# Side-chain substitutions in a minibinder against a Bacteroidales RNA-binding protein

A surface rich in lysine, arginine and polar loop residues is well solvated, so a binder must compensate for the water it displaces. The site considered here, on an RNA-binding protein from Bacteroidales, poses this problem to a helical minibinder of 93 residues. All structures and binding outcomes are computed predictions, not assay measurements.

Target sequence: MRPIRVFLLKGKESMIDHVKSIQELGCAYWKKARNKNLNVGDICYLYLIGKGHYQVRYRLEVVDTSCVRLDSSCWITPFIADNDCYKLIPTYSMYDGNELSLDTLESIGINRHTQFKELDEKQEEYLSRFFN

Starting binder: GKLFLSEEQKQELAELLVEVAKLPDDKRDDEQANLVVKHLEKGVSLAVVKQVIRDNKGKLEDDVVEEYIMVVEIYKEEKGISDEEEEQEAAQQ

Structure prediction before any mutation:
Amino acid sequence: MRPIRVFLLKGKESMIDHVKSIQELGCAYWKKARNKNLNVGDICYLYLIGKGHYQVRYRLEVVDTSCVRLDSSCWITPFIADNDCYKLIPTYSMYDGNELSLDTLESIGINRHTQFKELDEKQEEYLSRFFN
Amino acid sequence: GKLFLSEEQKQELAELLVEVAKLPDDKRDDEQANLVVKHLEKGVSLAVVKQVIRDNKGKLEDDVVEEYIMVVEIYKEEKGISDEEEEQEAAQQ
């Protein structure tokens, strides 16, 4: 059994309304990229940029590594179709507090400017306290 | 305010963008972000940094270009820089 890997992922709400996607579709979709090599079962903590967030808002689980993205209604910018996306589902409800800002993430060793980063055990333990 | 880059300085940045993009996965994302942010913190405008990234698409794969542009966009939103402010910086070039 391979260990579950945990990541920080950042979403730009001015590009895609990720909250709407998660609440209305039950999932978020993510484009593949060379710096994202996710497997089913991997966990992504989603930091949302903009729209009054600037917080980690969701803990997501990867459930599909090759699906058609179906979130066109959630795109703010012109939709770009993609038939080879990751599908991520929330494992808990949205964190609606103010304790998971970039300042907090930086204080536990997460580079505030990086879009995607595998988290170490202490970082994951810290974030997990806010999702139950 | 903002710093203008000579063509030689733009070429130097372009070379660094290419070299940093070749780093191992465990260091690359941080070093790409650090490189871009270092220039922005010195006062190089968002427009100039984006210009250098986009002008080097032939040397940078499309997904690398997207990675670097997103670093600039995250910095812009973190600093509260508006679209209007960014457009004014671009017009000064």
């Amino acid at each position: 059994m391979r260990p579950i890997r945990v990541f920080l992922l950042k979403g730009k709400e001015s590009m895609i309304d990720h909250v709407k996607s998660i609440q209305e579709l039950g999932c978020a979709y993510w484009k593949k990229a060379r710096n994202k090599n996710l497997n089913v079962g991997d966990i992504c903590y989603l930091y949302l940029i903009g729209k009054g967030h600037y917080q980690v808002r969701y803990r997501l689980e990867v459930v599909d590594t090759s699906c058609v993205r179906l979130d066109s209604s959630c795109w703010i910018t012109p939709f770009i179709a993609d038939n080879d996306c990751y599908k991520l589902i929330p494992t808990y409800s949205m964190y609606d507090g103010n304790e998971l800002s970039l300042d907090t993430l930086e204080s536990i060793g997460i580079n505030r400017h990086t879009q995607f980063k595998e988290l170490d055990e202490k970082q994951e333990e810290y974030l997990s306290r806010f999702f139950n | 305010g903002k710093l203008f880059l000579s063509e030689e300085q733009k070429q130097e940045l372009a070379e660094l963008l290419v070299e940093v993009a070749k780093l191992p996965d465990d260091k690359r994302d941080d070093e790409q972000a650090n490189l871009v942010v270092k220039h922005l913190e010195k006062g190089v405008s968002l427009a100039v940094v984006k210009q250098v990234i986009r002008d080097n698409k032939g040397k940078l794969e499309d997904d690398v270009v997207e990675e670097y542009i997103m670093v600039v966009e995250i910095y812009k939103e973190e600093k509260g820089i508006s679209d209007e402010e960014e457009e004014q910086e671009a017009a000064q070039q």

Each step makes one substitution in the parent, the best design up to that point.

## Tryptophan in place of Asn34

According to the model, tryptophan in place of Asn34 likely diminishes binding. The asparagine, on helix 2, hydrogen-bonds to target Asn111, whereas the indole finds no stable partner. The small amide probably suits this polar loop better, and it stays.

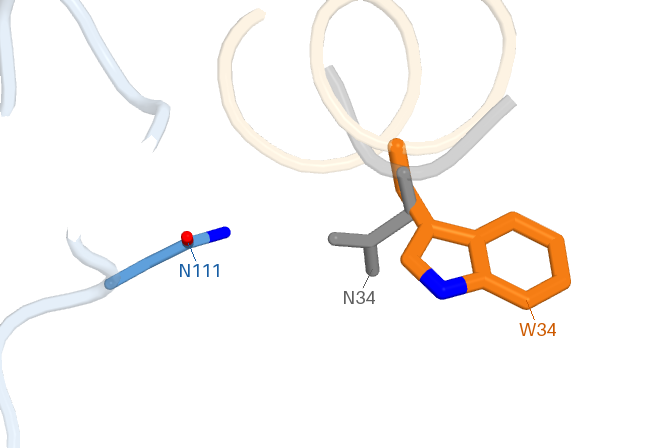
Tryptophan (orange) in place of binder Asn34 (gray), with target Asn111 (blue). Here and below, any dashes link polar atoms that lie close in one sampled model; the text counts only contacts that most of the models share.

## Alanine in place of Asp29

Alanine in place of Asp29 is predicted to be beneficial, giving a new parent. This helix 2 position gives up a hydrogen bond to target Asn35 and only grazes target Thr114 and Phe116. The benefit may be indirect, since target Arg34 exchanges binder Ala21, Arg28 and Gln32 for a salt bridge with binder Glu61 and a backbone hydrogen bond with binder Asp63.

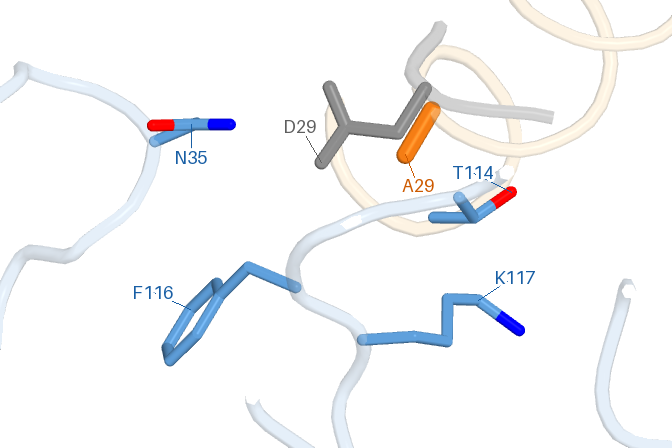
Alanine in place of Asp29, with target Asn35, Thr114, Phe116 and Lys117.

## Glutamine in place of Glu67

Glutamine in place of Glu67 puts predicted binding below the parent's and is discarded. Both side chains hydrogen-bond from helix 4 to target Asn35, but only glutamate also lies closely against it. Losing negative charge beside a basic surface may add to the cost.

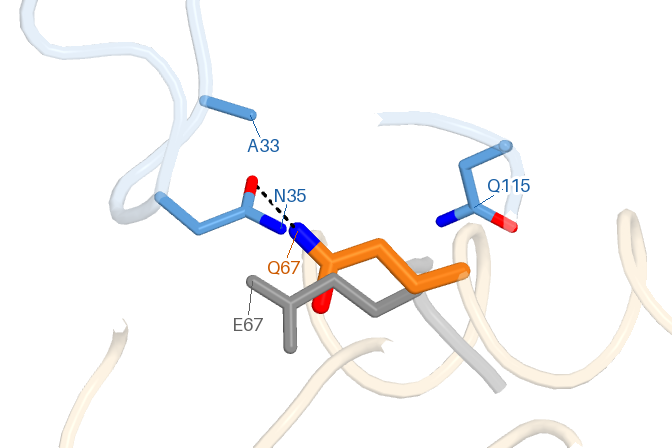
Glutamine in place of Glu67, with target Ala33, Asn35 and Gln115.

## Proline in place of Asp63

With proline in place of Asp63, modelled binding stays about level, and the parent stands. The hydrogen bond from helix 4 to the backbone of target Arg34 disappears, as does binder Glu61's salt bridge. The proline and binder Arg28, Val64 and Glu67 settle against that arginine, perhaps compensating.

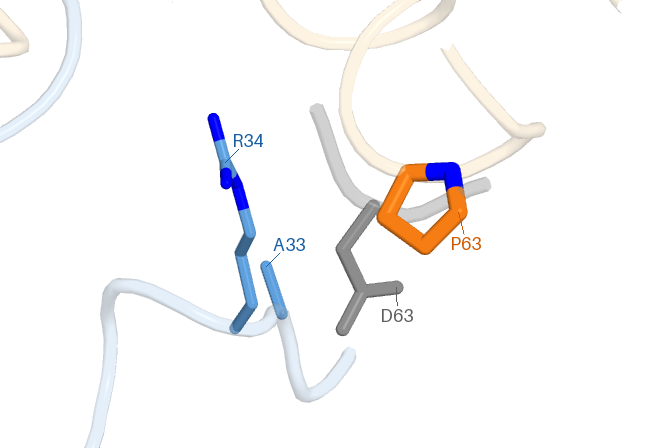
Proline in place of Asp63, with target Ala33 and Arg34.

## Isoleucine in place of Asp63

The model indicates that isoleucine in place of Asp63 likely diminishes binding greatly. Isoleucine rests against target Ala33 and Arg34, forfeiting the same polar bonds as proline, so those losses alone cannot explain the result. Binder Ile74 also leaves target His113, suggesting that the branched side chain displaces helix 4. Aspartate is retained.

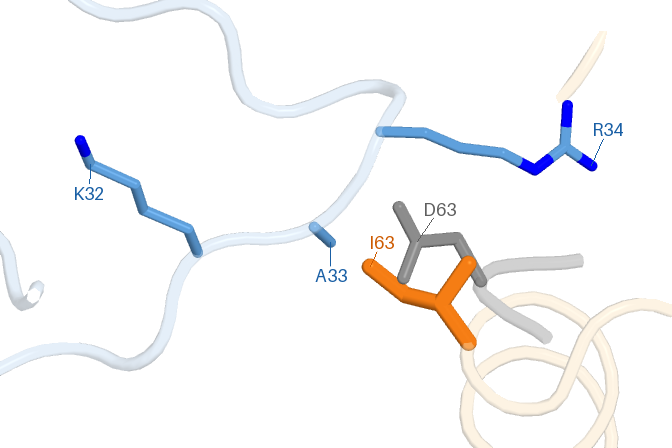
Isoleucine in place of Asp63, with target Lys32, Ala33 and Arg34.

## Tryptophan in place of Glu77

For tryptophan in place of Glu77, the computed verdict is detrimental. The glutamate, on helix 4, pairs with target Lys12, hydrogen-bonds to target Ser14 and touches target Ile49. Tryptophan turns instead to target Tyr54 and Leu102, while binder Ile74 loses target Gln115. The new contacts apparently do not repay the old, and the parent is unchanged.

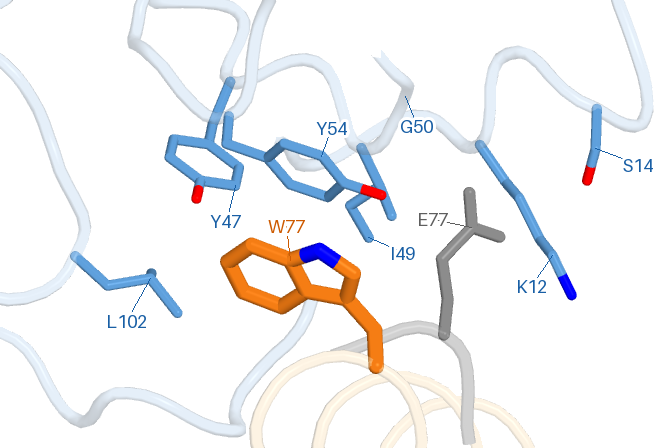
Tryptophan in place of Glu77, with target Lys12, Ser14, Ile49, Tyr54 and Leu102.

## Glutamate in place of Asp30

Glutamate in place of Asp30 takes predicted binding far below the parent's and is rejected. From helix 2, aspartate forms a salt bridge with target Lys117, hydrogen-bonds to target Thr114 and sits against target Asn111. Glutamate merely brushes the latter two. Since charge is conserved, the extra methylene probably spoils a close geometric fit.

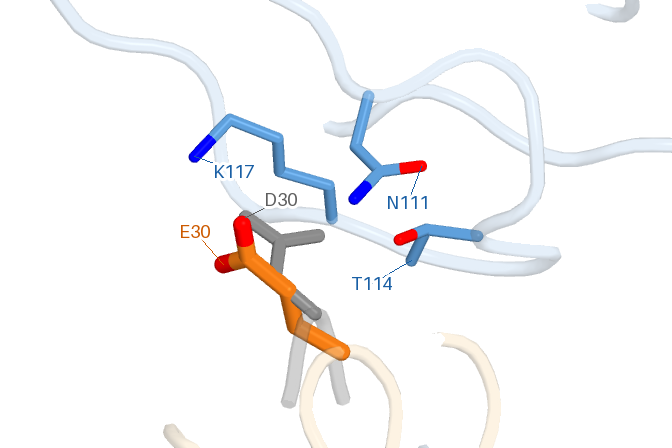
Glutamate in place of Asp30, with target Asn111, Thr114 and Lys117.

## Serine in place of Glu67

With serine in place of Glu67, expected binding falls steeply, so glutamate remains. Serine seems too short to reach target Asn35, and binder Ile74, Tyr75 and Glu78 all lose contact with target His113. Together with the milder result for glutamine, this suggests that both reach and charge matter.

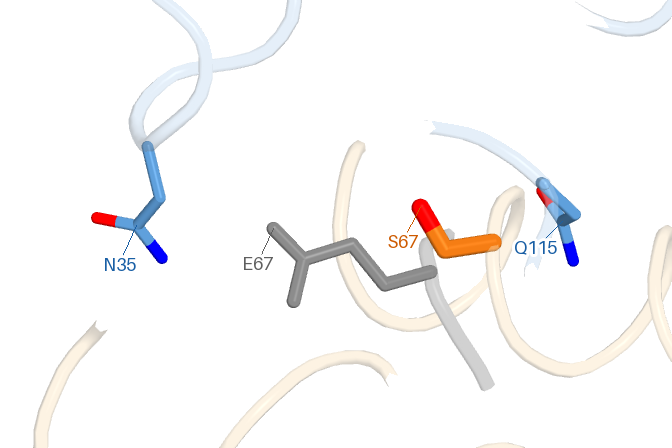
Serine in place of Glu67, with target Asn35 and Gln115.

## Threonine in place of Val71

By the model's account, threonine in place of Val71 likely weakens binding. Valine, on helix 4, only skims target His113. The new hydroxyl hydrogen-bonds to target Gln115, but binder Ile74 and Tyr75 come away from the histidine. That packing may be worth more than the added bond, and the variant is dropped.

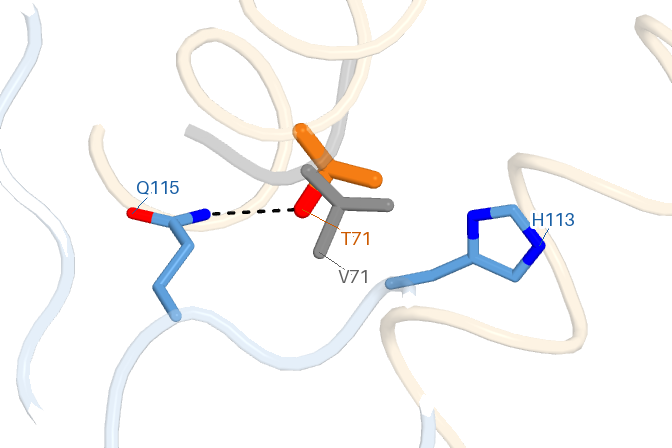
Threonine in place of Val71, with target His113 and Gln115.

## Alanine in place of Val71

Alanine in place of Val71 is computed to be beneficial and is carried forward. Like valine, it makes only glancing contact with target His113, so the contacts do not explain the gain. Alanine's smaller size or greater helix propensity could contribute.

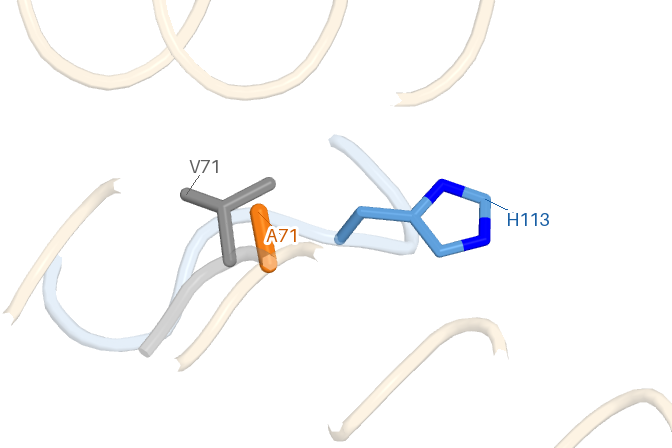
Alanine in place of Val71, with target His113.

## Leucine in place of Ala71

Leucine in place of Ala71 leaves modelled binding far below that of the new parent, which is kept. Leucine presses against target Gln115, while binder Ile74 and Glu78 lose target His113, and Glu78 loses its salt bridge with target Arg112. Leucine also favors helices, so its bulk is the likelier cause.

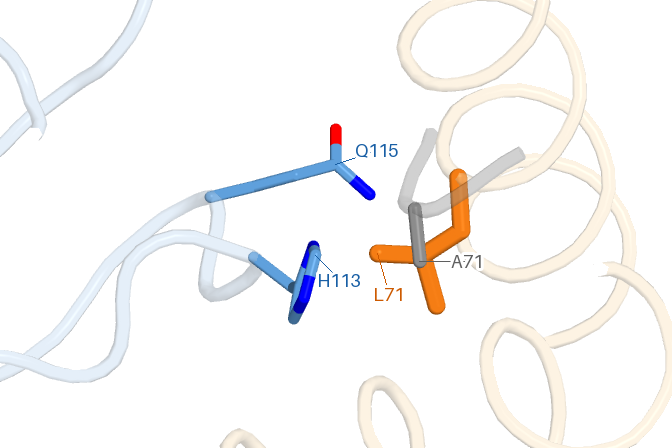
Leucine in place of Ala71, with target His113 and Gln115.

## Isoleucine in place of Asp30

With isoleucine in place of Asp30, predicted binding falls sharply, and aspartate stays. The model cannot place this variant reliably on the target. A hydrocarbon side chain cannot reproduce the polar bonds to target Thr114 and Lys117, which plausibly anchor helix 2.

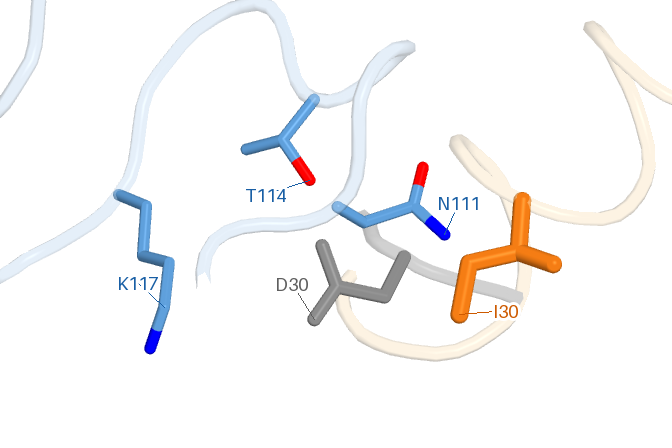
Isoleucine in place of Asp30, with target Asn111, Thr114 and Lys117.

## Tryptophan in place of Glu73

According to the model, tryptophan in place of Glu73 likely enhances binding, and the variant becomes the parent. A salt bridge from helix 4 to target Lys12 gives way to packing against that lysine and target Ile49, whose aliphatic carbons probably suit the broad indole. Elsewhere, binder Asp25 gains a salt bridge with target Arg34, which may also help.

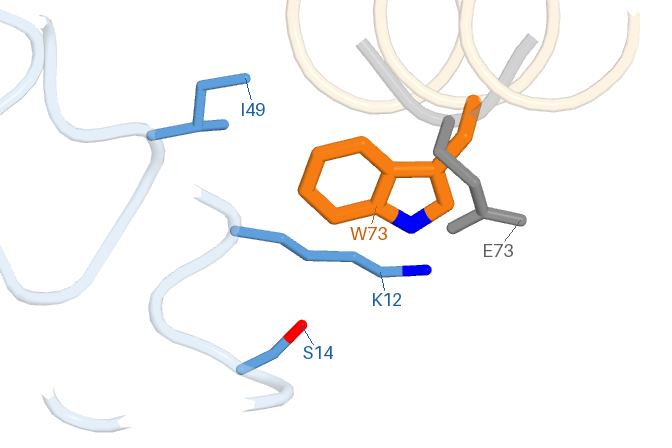
Tryptophan in place of Glu73, with target Lys12, Ser14 and Ile49.

## Lysine in place of Arg28

The predicted verdict on lysine in place of Arg28 is detrimental, and arginine is kept. Either residue puts a positive charge on helix 2 near target Arg34, so the repulsion persists. The cost may arise nearby, as that target arginine loses its salt bridge with binder Asp25 and its backbone hydrogen bond with binder Asp63.

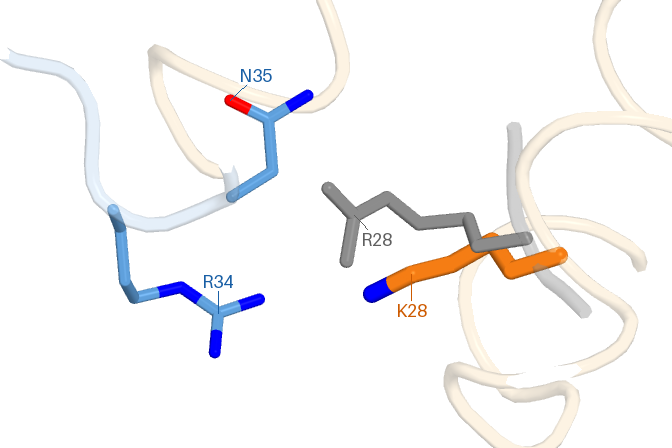
Lysine in place of Arg28, with target Arg34 and Asn35.

## Leucine in place of Asp30

Leucine in place of Asp30 brings computed binding far below the parent's and is set aside. No dependable binding arrangement emerges. Leucine branches at the same carbon as aspartate, suggesting that similar shape without the carboxylate cannot satisfy target Thr114 and Lys117.

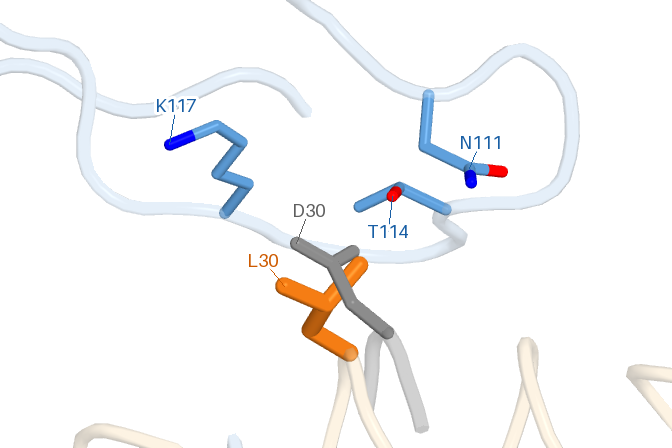
Leucine in place of Asp30, with target Asn111, Thr114 and Lys117.

## Glutamine in place of Asp26

With glutamine in place of Asp26, expected binding drops markedly, and the parent stands. Both residues, in a binder loop, only brush target Lys117, with glutamine also grazing target Glu118, so direct contacts explain little. Binder Asp25 loses its salt bridge with target Arg34, hinting that Asp26 helps to shape the loop.

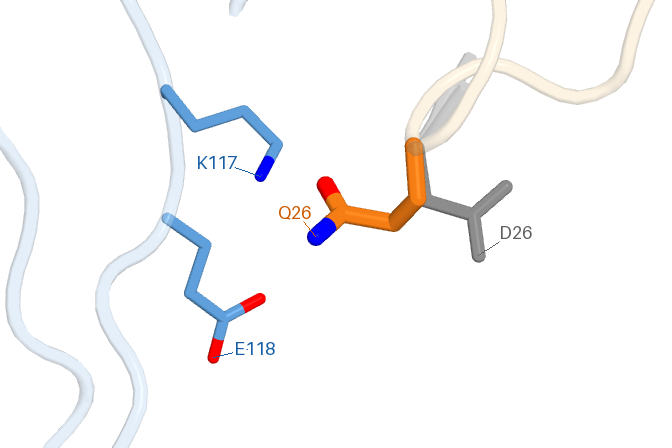
Glutamine in place of Asp26, with target Lys117 and Glu118.

## Glutamine in place of Ala33

The model suggests that glutamine in place of binder Ala33 likely diminishes binding severely. Alanine holds its methyl group against target His113, whereas the variant cannot be positioned with confidence. There is probably no room for a longer side chain at this point on helix 2, and alanine is retained.

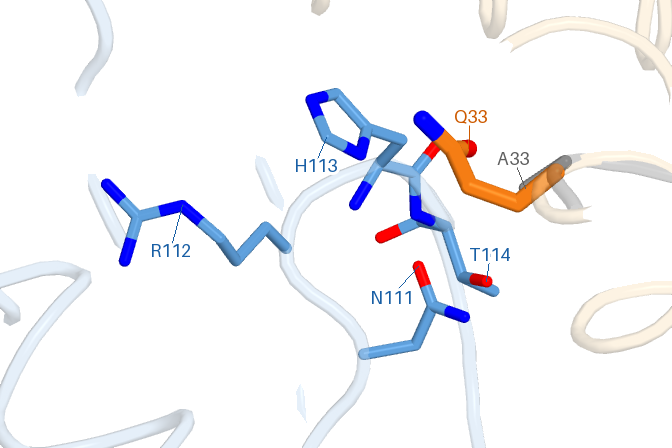
Glutamine in place of Ala33, overlaid on the parent's pose, with target Asn111, Arg112, His113 and Thr114.

## The resulting design and the target's preferences

The best design carries alanine in place of Asp29, alanine in place of Val71 and tryptophan in place of Glu73. It is predicted to bind far better than the starting binder, through a confidently modelled interface.

Final binder: GKLFLSEEQKQELAELLVEVAKLPDDKRADEQANLVVKHLEKGVSLAVVKQVIRDNKGKLEDDVVEEYIMAVWIYKEEKGISDEEEEQEAAQQ

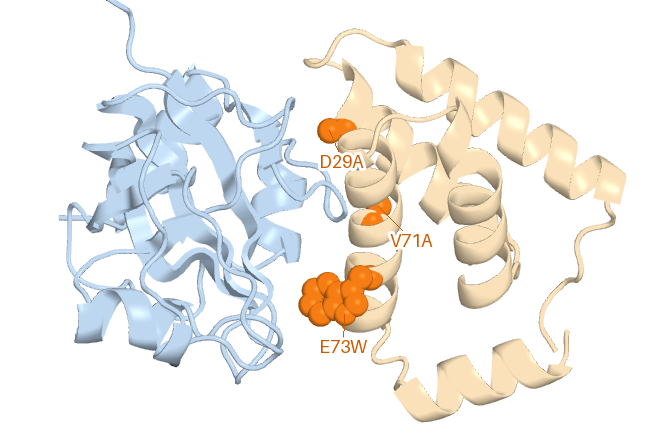
The final complex, with the target in pale blue, the binder in pale orange and the substituted side chains as orange spheres.

On binder helix 2, the predictions favor aspartate specifically at position 30, facing target Thr114 and Lys117, a small residue at 33 against target His113, and asparagine at 34 for target Asn111. Alanine is preferred to aspartate at 29, and arginine to lysine at 28.

Around target Arg34 and Asn35, the favored design places acidic binder residues at 25, 61, 63 and 67, although proline is tolerated at 63. It also keeps the loop residue Asp26. Further along helix 4, the predictions favor alanine at 71, tryptophan at 73 against target Lys12 and Ile49, and glutamate at 77, with binder Ile74, Tyr75 and Glu78 gathered around target His113.

The predictions disfavor added bulk at binder positions 33, 34, 71 and 77, isoleucine at 63, threonine at 71, and loss of the carboxylate at 26, 30 or 67. A new contact appears to be a poor exchange whenever it loosens the binder's hold on target His113.